A binder at this site on a bacterial RidA family protein must cover two kinds of surface at once. Helices present small alanines among polar side chains, while the neighbouring loops offer charges of both signs and exposed backbone. Covering polar groups displaces their water, a cost that close packing or new hydrogen bonds must repay.

The target sequence is: MPASPFPHIYNTDQAPKAIGPYSQAAAAGDLLFISGQLPIDPQTGEFASGGIEERSRQCLNNVTAIAQAAETDLSRAVKVNIYLTDMGNFERVNRVYAEYFAGEPPARLAIQVAGLPKNADIEIEAVISL

The starting binder, a nanobody, is: QVQLQESGGGLVQAGGSLRLSCAASERTDDIYIVGWFRQAPGREREFLAQIMVIVGFPYYAESVKDRTTISRDNAKNTVYLEMNNLNADDTGIYFCAAKLRSQTRSREKFNYWGQGTQVTVSS

Structure prediction before any mutation:
């Protein structure tokens, strides 16, 4: 079937609820655009405890849950953007990232930004093929 | 080549629980996702839960998330589905399926399917 009427909105309680004027994800044509994911555990509402590895997993788990609500998964990712407040964390983030992407990985951006919402140290967004 | 074998089906009392196993053949390090499905007679196959094997991240269908747990034991190459508070609507054939880490980007999520195990819930 073709994609839902434009834009089709996706959500799941298995990722953090949208708390502002945005959707967890929206699709147009064959592409799913997933909002940037902070390292928030959807069950507790708090950042994943521990180090950058745990927060990276939480971001990626949140992206994954949203993709799966749209009946797709990370093996179909086209573009992933990683935003860090400290590029010194990049190698640690990259090791976690590699566990989530197999085969031919998607296009990627990784950059240092001046700040992220809620004082997070990482945010990850993705564009995934339906 | 991956071969999947379900076990743990059978007759269960209403209100009871089940624990299904999906054992993967040797040389399964190429498995990305294992999912569980079920099919009642005359109905379409229904997604229940899936798990990303390497990272252990589960995802559940809304209809069953409150009473279902999917887990893995990588040492045994086995994924488990536990369901509580069963009722007659849970009767059907339960299948596990796998998506490989290979290069496929098809819309079909699962490359390999088990033969299924029957679960019958009696009152």

All structures and outcomes here come from computation, and nothing has been measured. Numbering runs sequentially along each chain, without an antibody scheme. Each round edits the best design so far and is compared with it.

Round 1 changes binder Ser106 to Asp in CDR3, the third binding loop. Predicted binding is essentially unchanged. Both residues hydrogen-bond to target Arg76 through their own backbone, and the new carboxylate forms no salt bridge, which may be why it adds nothing. Serine stays.

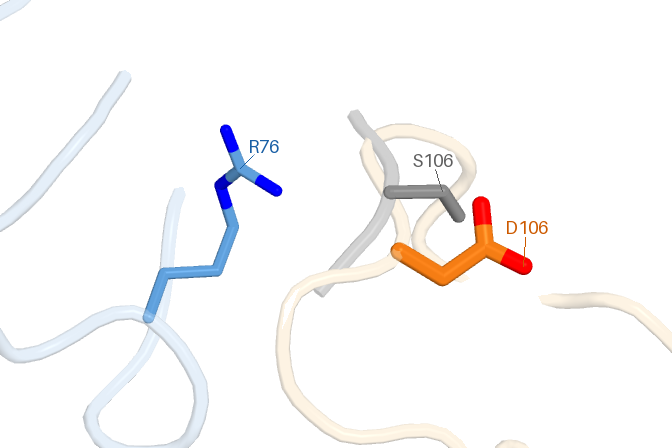
Ser106 to Asp beside target Arg76, with the old side chain gray, the new one orange and target residues blue. Only one of the repeated predictions is pictured each time, with dashes for its possible hydrogen bonds; the description keeps to bonds found in a majority of the models.

Round 2 changes Gln50 to Trp in CDR2, and the design comes out far behind in the prediction. Tryptophan keeps glutamine's packing and hydrogen bond with target Gln68 and adds packing on Thr64. However, binder Ile33 loses target Asp73, and binder Tyr59 loses target Ala69. The bulky ring may disturb its neighbours' fit, and it is dropped.

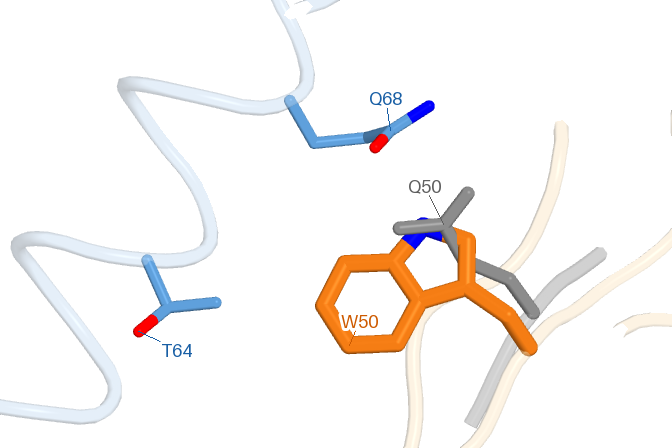
Gln50 to Trp, with target Thr64 and Gln68.

In round 3, CDR2's Phe57 to Met scores about level. Phenylalanine lies against target Asn61, Thr64 and Ala65, and methionine retains Asn61 and Ala65. A flexible nonpolar chain seems an adequate substitute on this helix, but without a gain, phenylalanine remains.

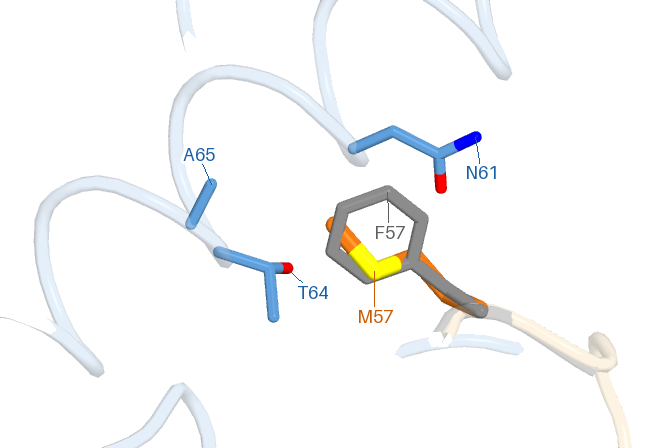
Phe57 to Met, with target Asn61, Thr64 and Ala65.

Round 4 takes Arg107 to Leu in CDR3, leaving predicted binding much the same. Arginine forms a salt bridge with target Asp30 but sits near the positive Arg76, whereas leucine only grazes Arg76. Losing an attraction and a repulsion together may cancel out. The edit is not kept.

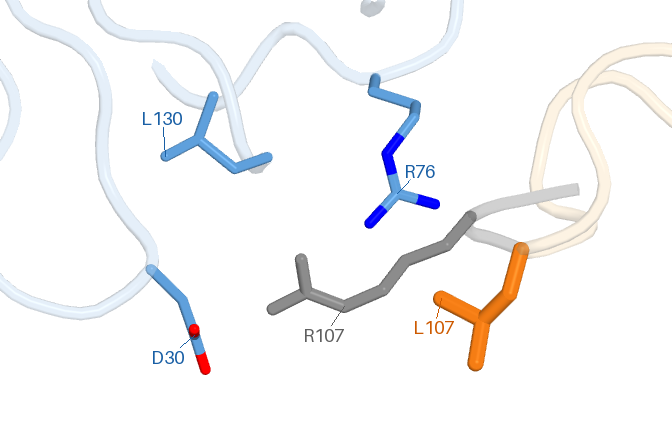
Arg107 to Leu, with target Asp30, Arg76 and Leu130.

With Phe57 to Tyr in round 5, predicted binding is reduced. The new hydroxyl hydrogen-bonds to the backbone of target Asn61, and the ring still meets Asn61 and Thr64, but Ala65 is lost. Since methionine kept that alanine and held level, nonpolar cover of Ala65 may be worth more than the added bond. Phenylalanine stays.

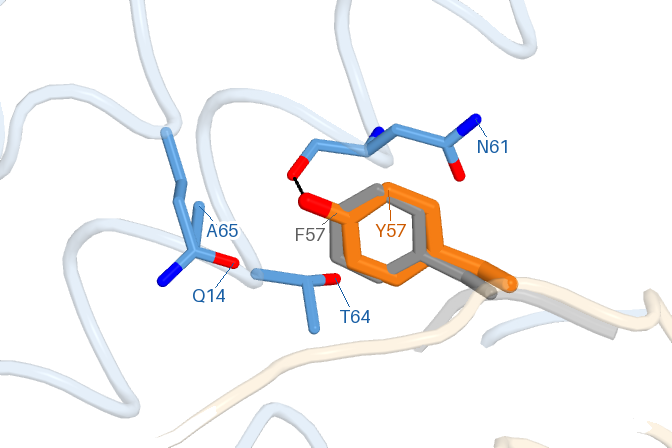
Phe57 to Tyr, with target Asn61, Thr64 and Ala65.

Round 6, Tyr59 to Asp in CDR2, scores far below the best design so far. Tyrosine spans target Gln14, Ala65, Gln68 and Ala69; aspartate reaches only Gln68, and binder Gln50 loses its hold on that residue. A short, charged side chain probably covers the alanines poorly, and the edit is discarded.

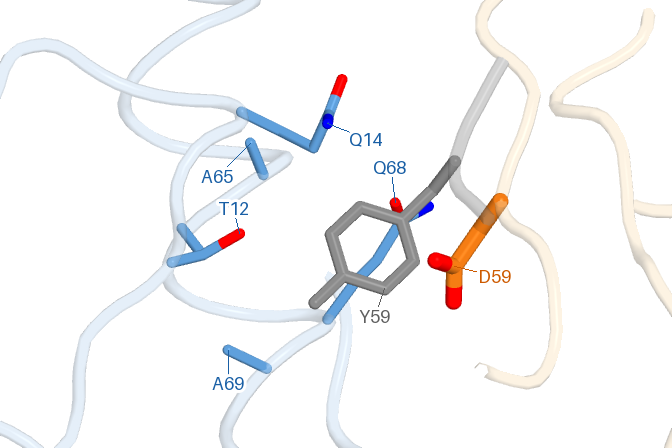
Tyr59 to Asp, with target Gln14, Ala65, Gln68 and Ala69.

Round 7 changes Tyr59 to Gln, which comes out behind in the prediction. Although longer than aspartate and neutral, glutamine also packs only on target Gln68. Charge therefore seems to be just part of the problem, with lost nonpolar cover common to both. Tyrosine is retained.

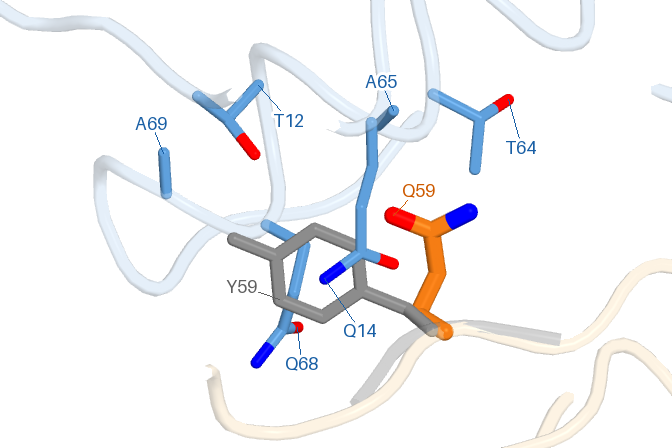
Tyr59 to Gln, with target Gln14, Ala65, Gln68 and Ala69.

For Thr104 to Ser in CDR3, round 8 predicts no real change. Threonine only brushes target Ser75, while serine packs there and hydrogen-bonds to it through its backbone. Binder Arg105 meanwhile loses its bond to Ser75, so the loop may simply trade contacts. Threonine stays.

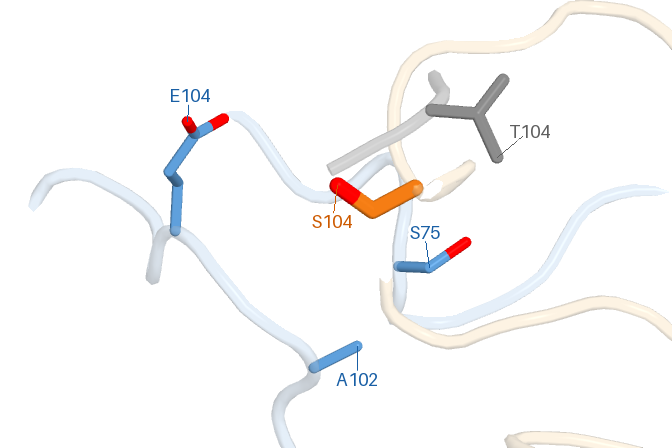
Thr104 to Ser, with target Ser75, Ala102 and Glu104.

Round 9 changes Ile33 to Leu in CDR1, and predicted binding is reduced. Isoleucine rests on target Asp73, but leucine finds no lasting contact. Binder Lys99 also loses its salt bridge to Asp73 and its hydrogen bond to target Ser75. The two side chains are isomers, so the position of the branch probably matters. Isoleucine remains.

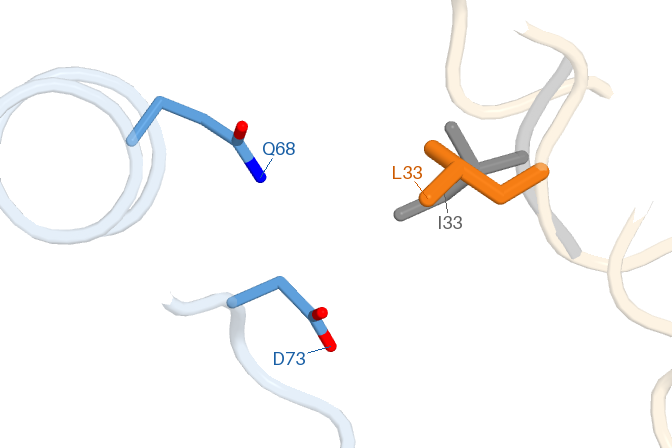
Ile33 to Leu, with target Gln68 and Asp73.

Round 10 combines Tyr32 to Glu in CDR1 with Phe57 to Tyr, and scores far below the best design so far. Tyr32 had packed on target Ser75 and hydrogen-bonded to the backbone of target Tyr100; glutamate instead puts negative charge near target Asp73. Tyr57 again misses target Ala65. The drop exceeds that of Tyr57 alone, suggesting that glutamate adds its own cost. Neither edit is kept.

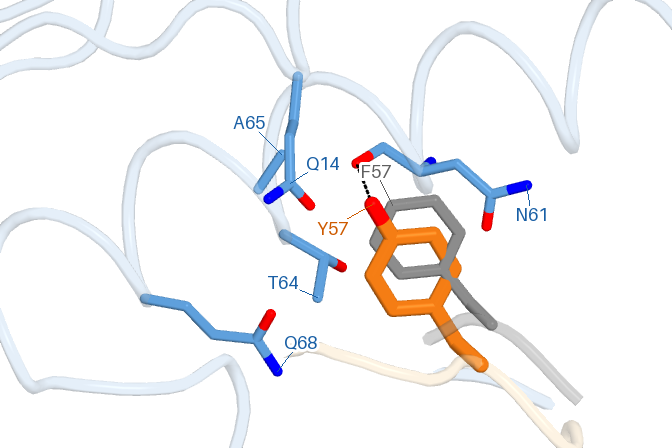
Phe57 to Tyr, with target Asn61, Thr64 and Ala65.

Round 11 changes Lys109 to Arg in CDR3, and predicted binding is improved. Both side chains pack on target Glu71. Arginine's broad, flat charged group may suit this acidic spot, but no new salt bridge appears, and the contacts do not clearly explain the gain. Arg109 is carried forward.

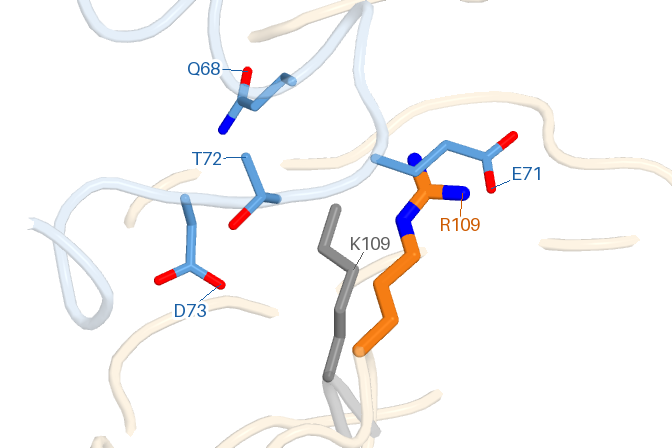
Lys109 to Arg, with target Gln68, Glu71 and Asp73.

Round 12 pairs Thr104 to Ala with Arg107 to Lys, and comes out ahead in the prediction. Position 104 moves its packing from target Ser75 to Ala102. Lysine keeps arginine's packing on target Arg76, shedding both the close like-charge contact and the salt bridge to target Asp30. The backbone of binder Arg105 now hydrogen-bonds to Ser75 and Arg76, so the loop may be better seated. Both edits are kept, though their shares cannot be separated.

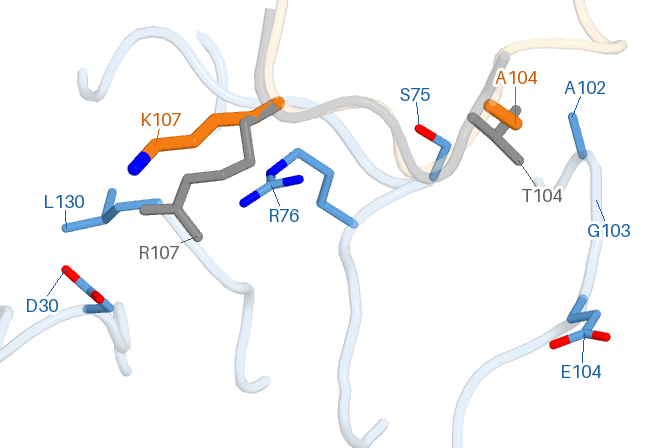
Thr104 to Ala and Arg107 to Lys, with target Asp30, Ser75, Arg76 and Ala102.

In round 13, Pro58 to Thr and Tyr59 to Ile together leave predicted binding about unchanged. Either residue at 58 hardly reaches target Gln14. Isoleucine gives up tyrosine's contacts with target Thr12, Gln14 and Ala69, but keeps Ala65 and Gln68 and adds Thr64. Nonpolar cover of the helix may matter more than aromaticity, although isoleucine is not tested alone. The pair is not adopted.

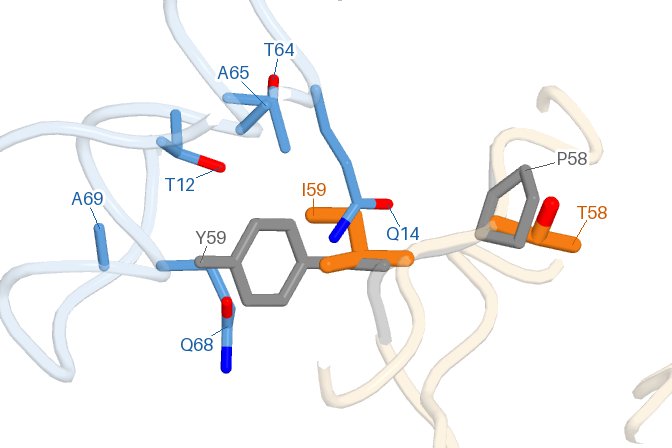
Pro58 to Thr and Tyr59 to Ile, with target Gln14, Thr64, Ala65 and Gln68.

Round 14, Arg105 to Gly in CDR3, scores above the best design so far. Arginine's hydrogen bonds to the backbone of target Ala77 and Glu104 vanish, while the binder's backbone bonds to Ser75 and Arg76 persist. Binder Arg101 gains a bond to the backbone of target Phe101. Glycine's small size and flexibility may help the loop settle, and it is carried forward.

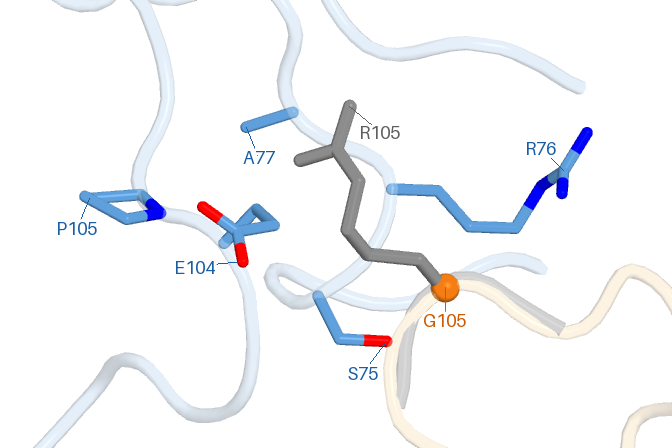
Arg105 to Gly, with target Ser75, Arg76, Ala77 and Glu104.

Round 15 makes the edits Gln50 to Tyr and Tyr59 to Asn, and predicted binding is greatly reduced. Tyr50 packs on target Gln68 as glutamine did, while Asn59 retains only Gln68 of the old ring's partners. Binder Ile33 loses target Asp73, as it did with Trp50. Bulk at 50 and lost cover at 59 could each contribute, and both edits are dropped.

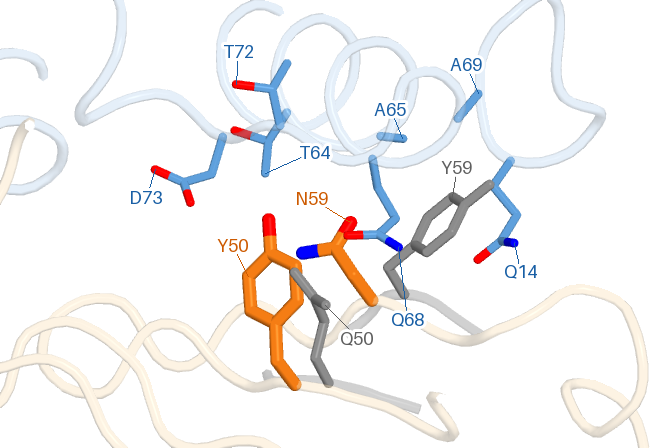
Gln50 to Tyr and Tyr59 to Asn, with target Gln14, Ala65, Gln68 and Ala69.

Round 16 changes Gly105 to Tyr, which comes out behind in the prediction. Tyrosine packs on target Glu104 and hydrogen-bonds to its backbone. The binder's backbone bond to target Arg76 survives, but the one to Ser75 does not. As with arginine, a large side chain seems to cost more than its contacts return. Glycine stays.

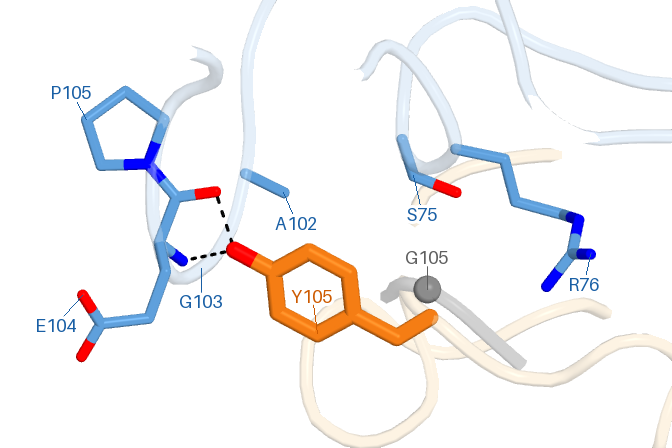
Gly105 to Tyr, with target Ser75, Arg76 and Glu104.

The best design overall comes from round 14 and carries Ala104, Gly105, Lys107 and Arg109, all in CDR3. It scores far above the start, with a confidently predicted interface.

Its sequence is: QVQLQESGGGLVQAGGSLRLSCAASERTDDIYIVGWFRQAPGREREFLAQIMVIVGFPYYAESVKDRTTISRDNAKNTVYLEMNNLNADDTGIYFCAAKLRSQAGSKERFNYWGQGTQVTVSS

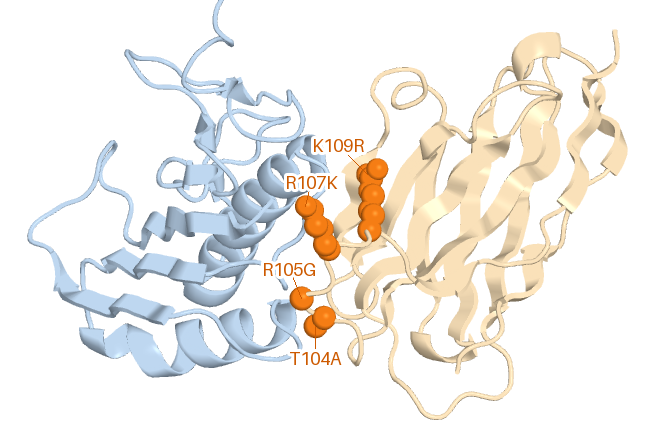
The final complex, with the target pale blue, the binder pale orange and side chains that differ from the start as orange spheres.

Against the target's helix around Ala65 and Gln68, the predictions favor nonpolar cover from binder positions 57 and 59. Phenylalanine or methionine serves at 57, and tyrosine, or possibly isoleucine, at 59. They disfavor a ring hydroxyl at 57, aspartate or amide side chains at 59, and bulky rings replacing Gln50. Binder Met52 and Val55 also pack on the target's helices, but were never varied.

Around target Asp73 and Ser75, the predictions favor keeping Ile33 and Tyr32, and argue against leucine at 33 or an acid at 32. Binder Lys99, also unvaried, supplies the salt bridge to Asp73. Along target Ser75 and Arg76, they favor backbone hydrogen bonds from glycine at 105 over a large side chain there, with Ala104 and Lys107 supported as a pair. Beside target Glu71, they prefer arginine to lysine at 109.